The target is mitochondrial glutaredoxin-2 from ticks (Ixodoidea).

Target sequence: MSAATDFIEQTLEKNPVVIFSKSYCPFCHKAKRVFDELQVPYLAVELDGRADGGDIQEVLKQKTGARTVPRVFVNKQCLGGGSDVENMYREEKLQKLLQSNGLL

Starting nanobody (VHH), numbered sequentially along the chain: EVQLVESGGGLVQPGRSLTLSCAASGFISSGDIMGWYRQAPGKQRELVAAIQQGATLIADSVKGRFTISRDNAKNSIYLQMNSLRPEDTALYYCAADLPETPGGLYWGQGTQVTVSS

Structure prediction before any mutation:
Amino acid sequence: MSAATDFIEQTLEKNPVVIFSKSYCPFCHKAKRVFDELQVPYLAVELDGRADGGDIQEVLKQKTGARTVPRVFVNKQCLGGGSDVENMYREEKLQKLLQSNGLL
Amino acid sequence: EVQLVESGGGLVQPGRSLTLSCAASGFISSGDIMGWYRQAPGKQRELVAAIQQGATLIADSVKGRFTISRDNAKNSIYLQMNSLRPEDTALYYCAADLPETPGGLYWGQGTQVTVSS
Repeated sequence: MSAATDFIEQTLEKNPVVIFSKSYCPFCHKAKRVFDELQVPYLAVELDGRADGGDIQEVLKQKTGARTVPRVFVNKQCLGGGSDVENMYREEKLQKLLQSNGLL
Repeated sequence: EVQLVESGGGLVQPGRSLTLSCAASGFISSGDIMGWYRQAPGKQRELVAAIQQGATLIADSVKGRFTISRDNAKNSIYLQMNSLRPEDTALYYCAADLPETPGGLYWGQGTQVTVSS
């Protein structure tokens, strides 16, 4: 049990769409643009501005299988990274997921 | 500890090509973001290209002329620079976004590219 685990769980509980991100990461910007185009609000957690950013990435690795940013969640479900989200958007699967969860 | 070493820079005439190489000494997974940045004298460092798990992102200013690739067996990334222009003159840096560096990118020392007629 760790402070990083608690933070992640509380963040996902309180926010329907969460992007774990680094502020200058170009693939994180791609993921953010998808939600911006759909006008769906999200919380970006900028790991590069946090002292515990590395701890958070390690817990994300344990929870999702990948420690890399972006890590994108919709209602606690990990969608993967920026390319995964963009593919889902292009295939209209993201829109359906958001609609089924009342977010779009 | 990861160490990034760039090579392949030099003086070239406009319209020519160069290939930059960046070798990493240490573990870097294909899921880690790696990329090329450049800094011209008196300007801020800017992204040129990035790669993560085979997905690539190329800056608009060089799109169609530059490509990025990764060779996992050699633990290396490459920047192919075609149709070089004088405005491409800069110090080119290899960078990696590693879990051990939560505050930013891990940088190489840079390799100079000078495009001059």

All structures and outcomes here were computed by prediction, and none was measured in an experiment.

## Trial 1: I28T

The model suggested that I28T, in the binder's CDR1, left affinity higher than in the starting design. Neither isoleucine nor threonine kept a steady contact with the target, and elsewhere binder Pro99 stopped packing against target Arg67, so the contacts did not explain the gain. The variant became the reference, the best design so far, on which new substitutions were made and judged.

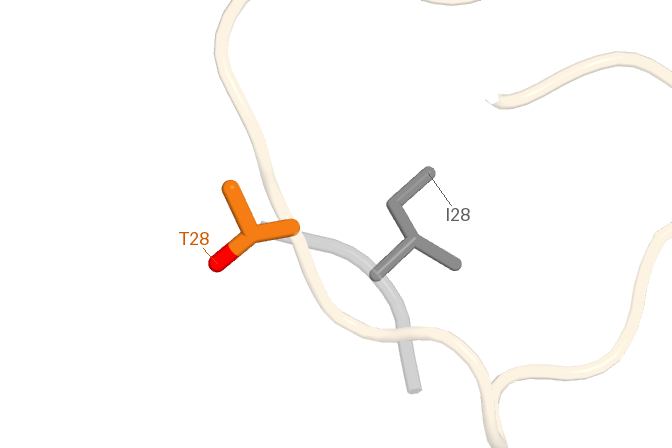
Close-up of I28T, with the old side chain in gray and the new one in orange; target residues, blue in the close-ups, are too distant to appear here. Dashes in these pictures mark polar contacts in a single prediction; the text counts only contacts that most of the models share.

## Trial 2: G103Y

According to the structural model, G103Y in CDR3 left binding essentially unaffected. Gly103 had only grazed target Tyr24 and Asp48, whereas the tyrosine rested against Asp48 and hydrogen-bonded to the backbone of target Arg50 and Ala51. There was evidently room for a large side chain, but the added contacts brought no clear benefit, and glycine stayed.

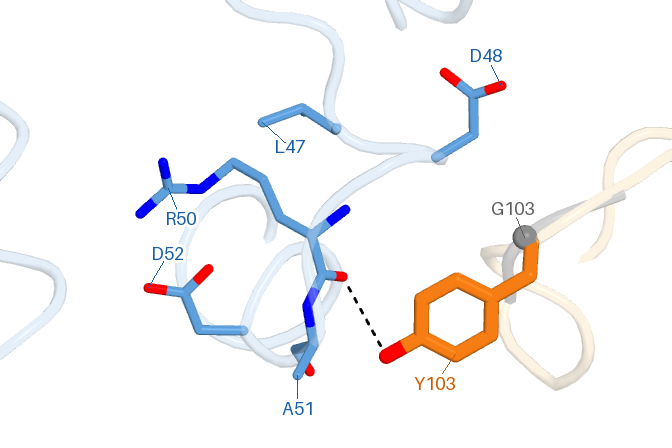
G103Y beside target Leu47, Asp48, Arg50, Ala51 and Asp52.

## Trial 3: G104A

Modeling suggested that, upon G104A in CDR3, the binder retained about the same affinity. Alanine, like the glycine before it, made only glancing contact with target Tyr24. The extra methyl group appeared to be tolerated without adding useful packing, and it was not carried forward.

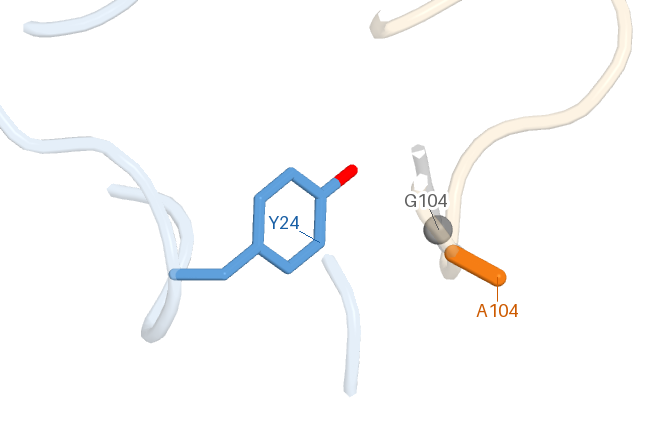
G104A beside target Tyr24.

## Trial 4: Q52I

With Q52I in place in CDR2, the binder was predicted to bind far worse. Gln52 had lain against target Phe27 and hydrogen-bonded to the backbone of target Val69. Isoleucine branches close to the backbone and has no amide, so it may have failed to match either the shape or the polarity of this site. The variant could not be placed on the target with confidence, which left its contacts unknown, and Gln52 was kept.

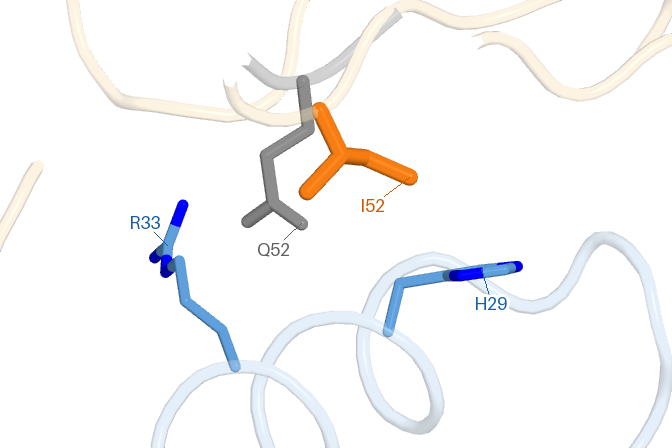
Q52I with target His29 and Arg33, the old binder laid onto the new pose.

## Trial 5: L57P

The L57P variant, also altered in CDR2, was predicted to bind far less strongly than the reference. Leu57 had covered target Pro26 and Phe27, a natural nonpolar match, and with proline no reliable binding arrangement emerged. Proline has less reach and restricts the backbone, so lost packing, a distorted CDR2 or both could have been responsible. The reference was unchanged.

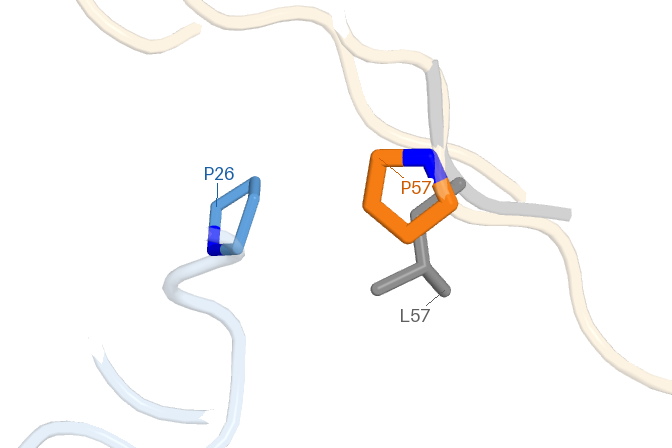
L57P with target Pro26, the old binder superimposed on the new pose.

## Trial 6: L105M

The modeled complex with the CDR3 variant L105M was less tight than that of the reference. Both side chains packed against target Tyr24, and binder Pro99 even regained its contact with target Arg67, so the contacts offered no direct explanation. Branched leucine may have fitted the aromatic ring better than the more flexible methionine. Leu105 stayed.

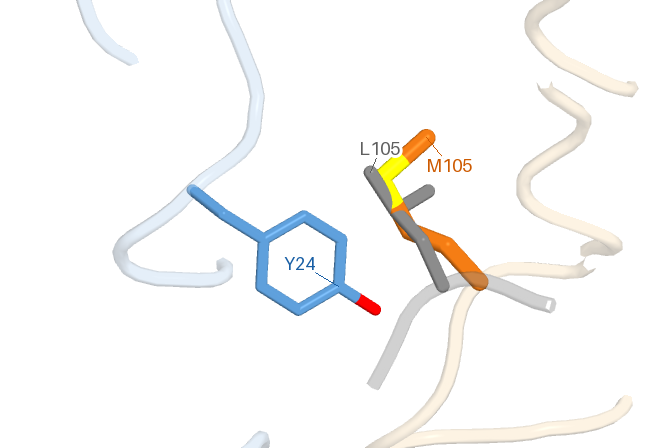
L105M next to target Tyr24.

## Trial 7: Q52W

The model suggested that Q52W left affinity far lower than before. As with isoleucine, no trustworthy placement was found, so nothing could be said about what replaced the glutamine's contacts with target Phe27 and Val69. Two very different hydrophobic residues had now fared badly here, which hinted that the position needed a slender side chain with a polar tip. The substitution was dropped.

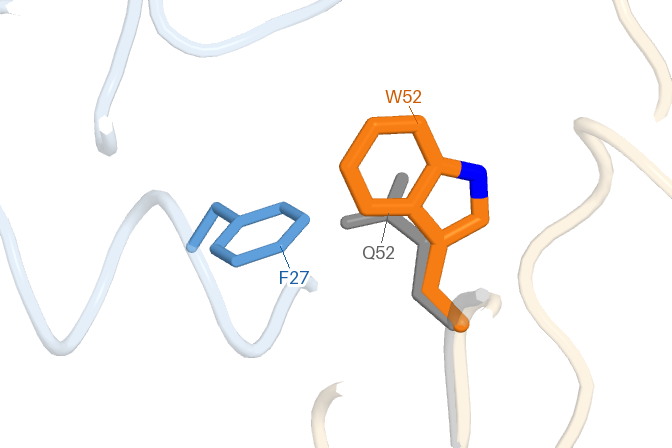
Q52W with target Phe27, the old binder overlaid on the new pose.

## Trial 8: G103Q

According to the structural model, G103Q left binding about where it was. Where glycine had brushed target Tyr24 and Asp48, glutamine hydrogen-bonded to the backbone of target Arg50. Binder Pro99 also met target Arg67 again, and the backbone of binder Pro102 bonded to target Lys22. As with tyrosine at this position, new hydrogen bonds did not yield a better design, perhaps because they merely replaced bonds to water. Gly103 remained.

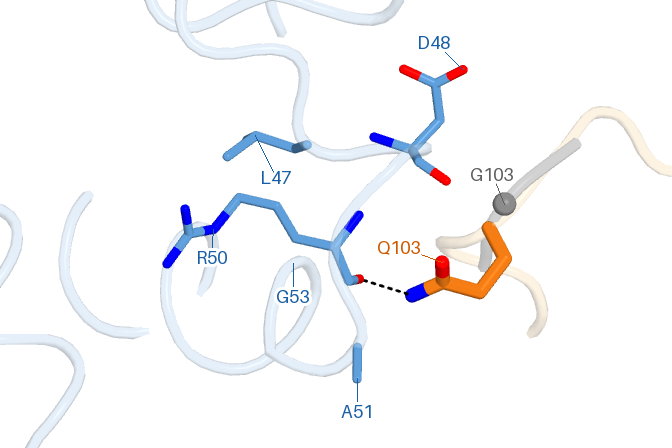
G103Q among target Leu47, Asp48, Arg50, Ala51 and Gly53.

## Trial 9: P102L

Modeling suggested that, upon P102L in CDR3, the binder gained affinity. Proline had made no lasting contact, whereas leucine settled against target Lys22, Leu47, Asp48 and Gly53. The nearby binder backbone formed new hydrogen bonds, from Leu98 to target Lys22 and from Pro99 to target Lys22 and Gln57.

In exchange, binder Ile33 lost contact with target Cys25, and the hydrogen bonds from binder Gln52 to target Val69 and from binder Asp97 to target Tyr24 disappeared. The gain may have come from the leucine's own packing, from freeing the loop of a rigid proline, or from both. The variant became the reference, now carrying I28T and P102L.

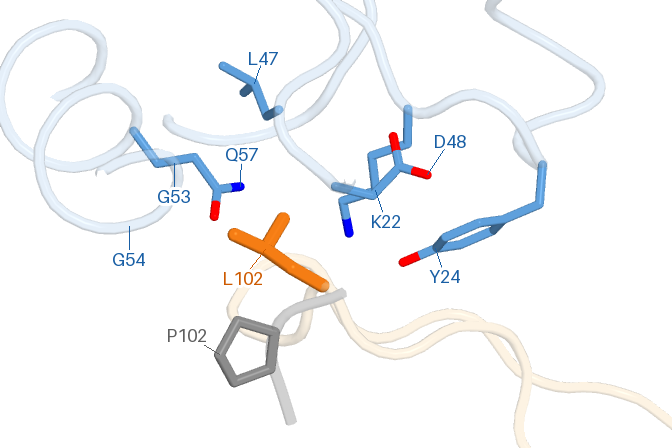
P102L with target Lys22, Tyr24, Leu47, Asp48, Gly53, Gly54 and Gln57.

## Trial 10: G104R

With G104R in place, the binder was expected to bind worse. The backbone of Gly104 had hydrogen-bonded to target Tyr24 in the reference, but arginine scarcely reached that residue. The backbone bonds that binder Leu98 and Pro99 had gained with P102L vanished, while the contacts lost in that trial returned. Since alanine had been tolerated in an earlier reference, arginine's bulk or charge plausibly upset the new loop arrangement. Glycine was retained.

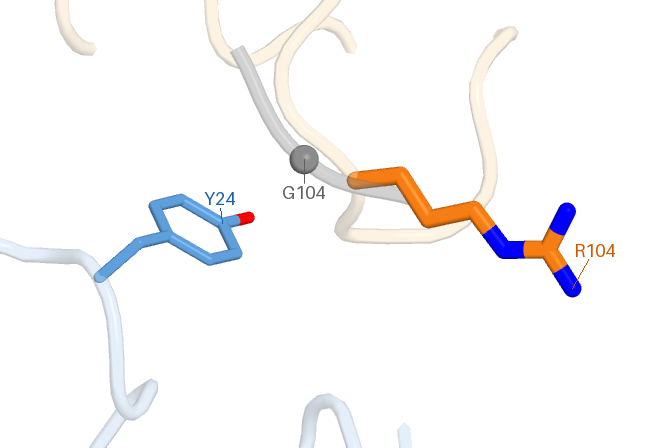
G104R next to target Tyr24.

## Trial 11: I33F

The CDR1 variant I33F was predicted to bind more strongly than the reference. Ile33 had touched only target Phe27, while phenylalanine spread across target Tyr24, Cys25, Pro26 and Phe27. A broad, flat ring probably suited this largely nonpolar, ring-rich stretch.

Binder Asp32 also gained a salt bridge to target Arg67, binder Gln52 recovered its bond to target Val69, and binder Asp97 packed against target Lys22. Binder Pro99 gave up its backbone bonds to target Lys22 and Gln57 and its contact with target Thr68. I33F joined I28T and P102L in the reference.

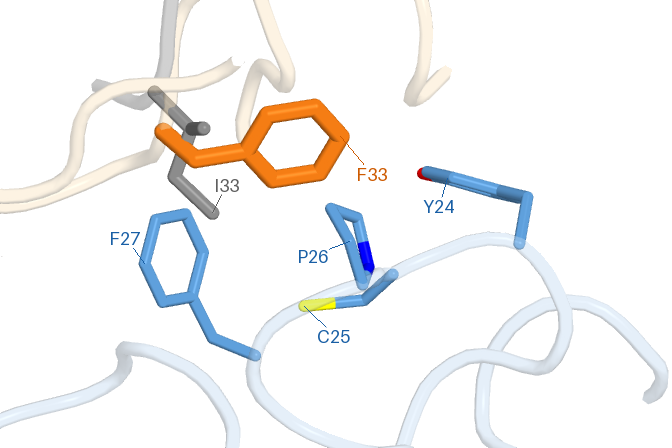
I33F with target Tyr24, Cys25, Pro26 and Phe27.

## Trial 12: F33Y

The modeled complex with the F33Y variant was about as tight as that of the reference. Tyrosine covered the same target stretch, from Tyr24 to Phe27, and its hydroxyl added no hydrogen bond to the target. The shared aromatic ring seemed to be what mattered, and Phe33 stayed.

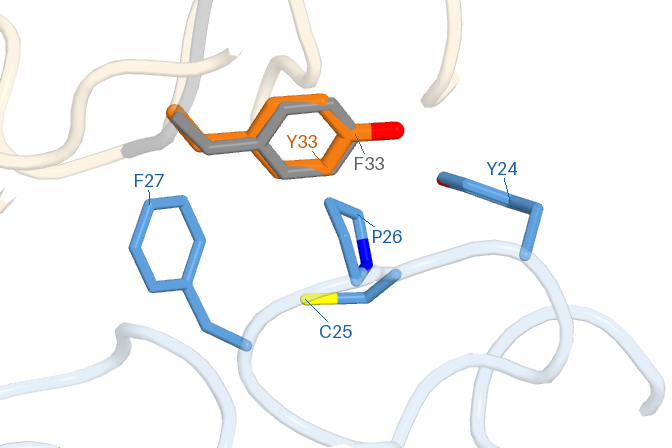
F33Y alongside target Tyr24, Cys25, Pro26 and Phe27.

## Trial 13: L57G

The model suggested that L57G left affinity lower than before. Leucine had packed against target Pro26, Phe27 and Lys30 in this reference, whereas glycine only skimmed Phe27 and Lys30. The backbone of binder Thr56 gained a hydrogen bond to that lysine, but binder Glu100 lost its packing against target Gln57, and binder Leu105 its backbone bond to target Tyr24. Removing the side chain probably left a nonpolar patch uncovered. Leu57 was kept.

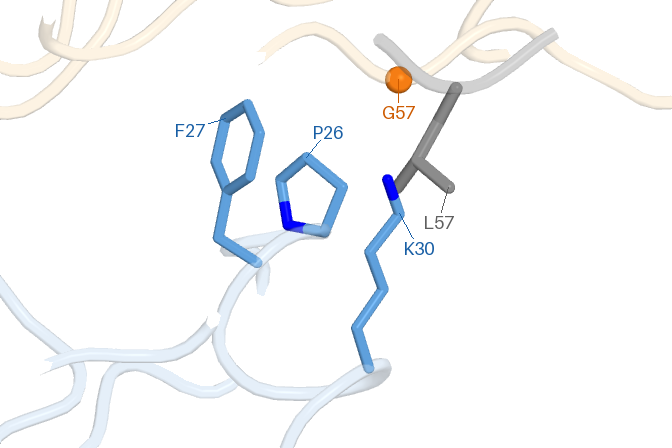
L57G with target Pro26, Phe27 and Lys30.

## Trial 14: F33L

According to the structural model, F33L decreased binding. Leucine still met target Cys25, Pro26 and Phe27 but no longer reached Tyr24. Target Lys22 also lost its hydrogen bond to the backbone of binder Leu98, along with its packing and salt bridge with binder Glu100. Isoleucine and leucine had both trailed phenylalanine while tyrosine matched it, suggesting that position 33 needed an aromatic ring's span as well as hydrophobicity. The reference stood.

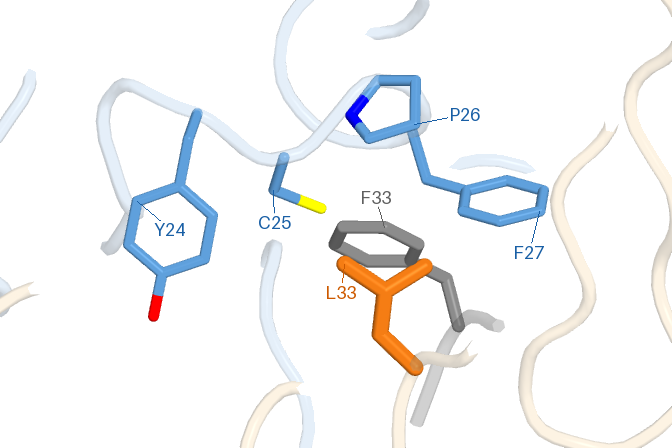
F33L beside target Tyr24, Cys25, Pro26 and Phe27.

## Trial 15: D97Y

Modeling suggested that, upon D97Y in CDR3, the binder lost a great deal of affinity. Tyrosine still lay against target Lys22 and Tyr24, but it lacked the aspartate's salt bridge to the former and hydrogen bond to the latter. Binder Asp32 also lost its salt bridge to target Arg67, and binder Phe33 and Glu100 stopped packing against target Tyr24 and Gln57, respectively. Both the missing charge and the added bulk could have contributed. Asp97 remained.

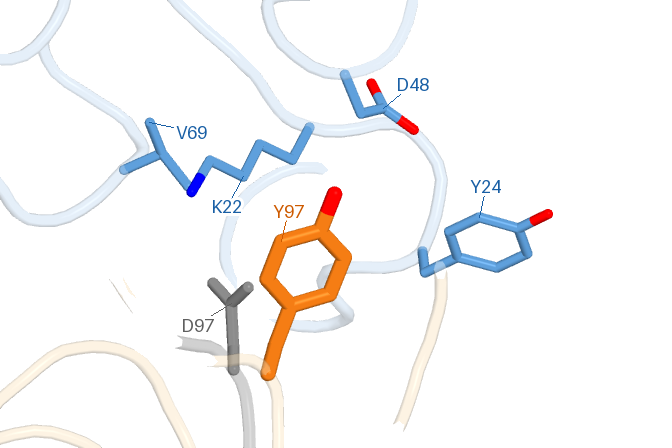
D97Y with target Lys22, Tyr24, Asp48 and Val69.

## Trial 16: L57D

With L57D in place, the binder was predicted to bind worse. Aspartate kept contact with target Pro26, Phe27 and Lys30 and added a salt bridge to the lysine, which also bonded to the backbone of binder Thr56. However, binder Leu98 lost its backbone bond to target Lys22, and binder Glu100 its packing and salt bridge there. The new ion pair may not have repaid the cost of placing a charge against nonpolar rings. Leucine stayed, having fared better than proline, glycine and aspartate.

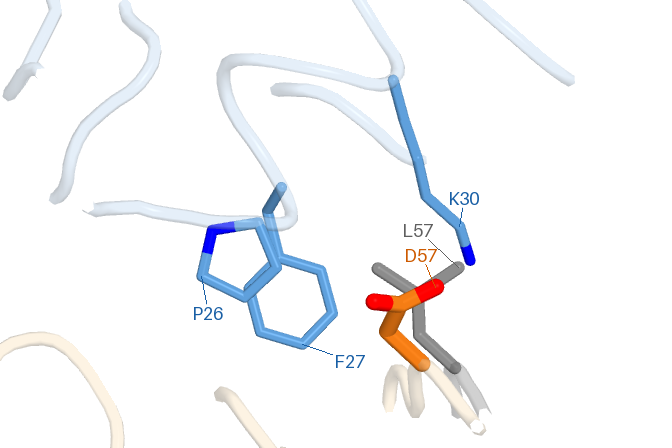
L57D beside target Pro26, Phe27 and Lys30.

## Trial 17: A50S

The CDR2 variant A50S was computed to bind less strongly than the reference. Both residues sat against target Phe27 and nothing changed elsewhere, so the contacts did not account for the loss. One possibility was that the serine hydroxyl was shielded from water without finding a hydrogen-bond partner. Ala50 was retained.

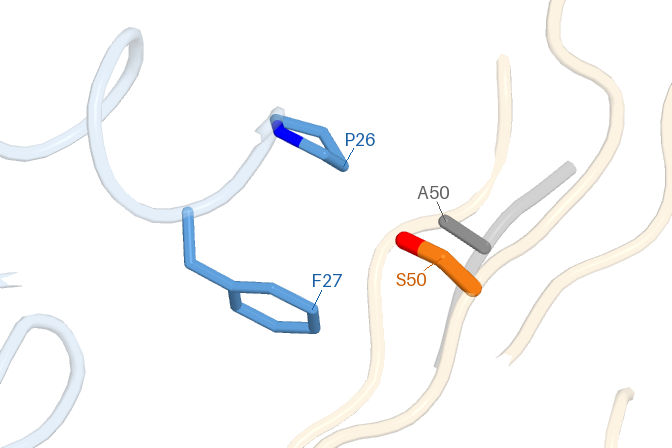
A50S with target Pro26 and Phe27.

## Trial 18: D32N

The modeled complex with the CDR1 variant D32N was far less tight than that of the reference. Asp32 had formed a salt bridge with target Arg67, whereas asparagine held no stable contact. Binder Glu100 also lost its salt bridge to target Lys22 and its packing against target Lys22 and Asp48. Because asparagine is nearly the same size as aspartate, the result pointed to the negative charge as the important feature. The substitution was not adopted.

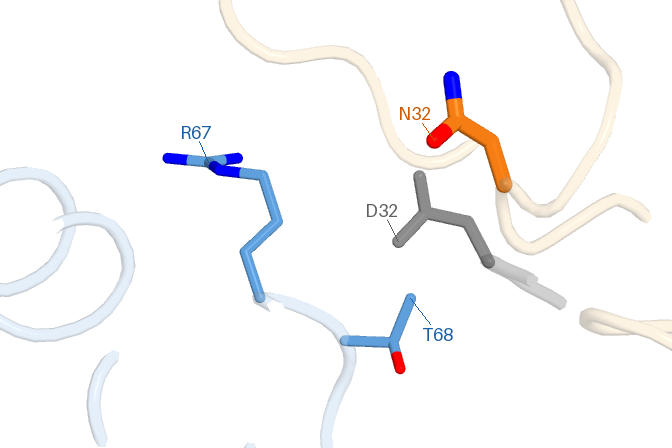
D32N with target Arg67 and Thr68.

## The final design and what the target favors

The best design overall was the reference established in trial 11, carrying I28T, P102L and I33F. It was predicted to bind far better than the starting nanobody, and its interface was modeled with confidence.

Final sequence: EVQLVESGGGLVQPGRSLTLSCAASGFTSSGDFMGWYRQAPGKQRELVAAIQQGATLIADSVKGRFTISRDNAKNSIYLQMNSLRPEDTALYYCAADLPETLGGLYWGQGTQVTVSS

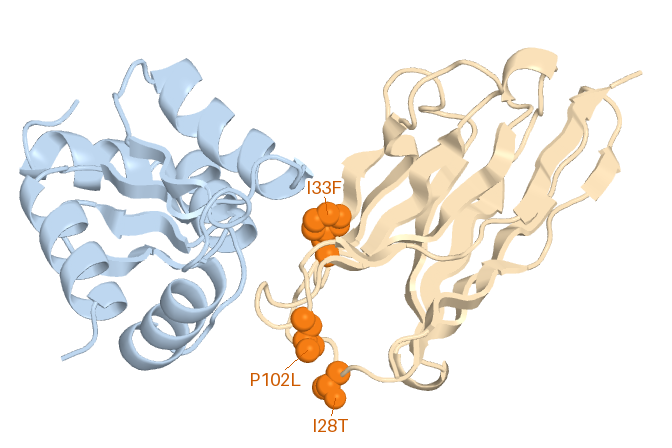
The whole final complex, with the target in pale blue, the binder in pale orange and the side chains that differ from the start as orange spheres.

The predictions favored close nonpolar cover over the target stretch from Tyr24 to Phe27. On the binder, that meant phenylalanine or tyrosine at 33, alanine at 50, and leucine at 57 and 105. Binder framework residue Leu47 also rested on target Pro26 but was never varied. At binder position 52, glutamine was strongly preferred to the hydrophobic residues tried, although its hydrogen bond was probably not the whole reason, since P102L improved the design while losing that bond.

The predictions also favored aspartate at binder positions 32 and 97, facing target Arg67 and Lys22, respectively. Leucine was preferred to proline at 102, possibly through its effect on the shape of CDR3: in the final complex Leu102 was no longer among the steady contacts, while binder Leu98 through Thr101 engaged the target, with Glu100 forming a salt bridge to target Lys22. Threonine was favored at 28 without an evident structural reason. Tyrosine or glutamine at 103 and alanine at 104 were merely tolerated, and were tried only before P102L.

The changes to avoid, according to the predictions, were removing the charge at 32 or 97, placing a bulky hydrophobic residue at 52, and giving up the aromatic ring at 33. Also disfavored were serine at 50, proline, glycine or aspartate at 57, arginine at 104 and methionine at 105. A new hydrogen bond or salt bridge did not by itself signal better predicted binding, and had to be weighed against what changed across the rest of the interface.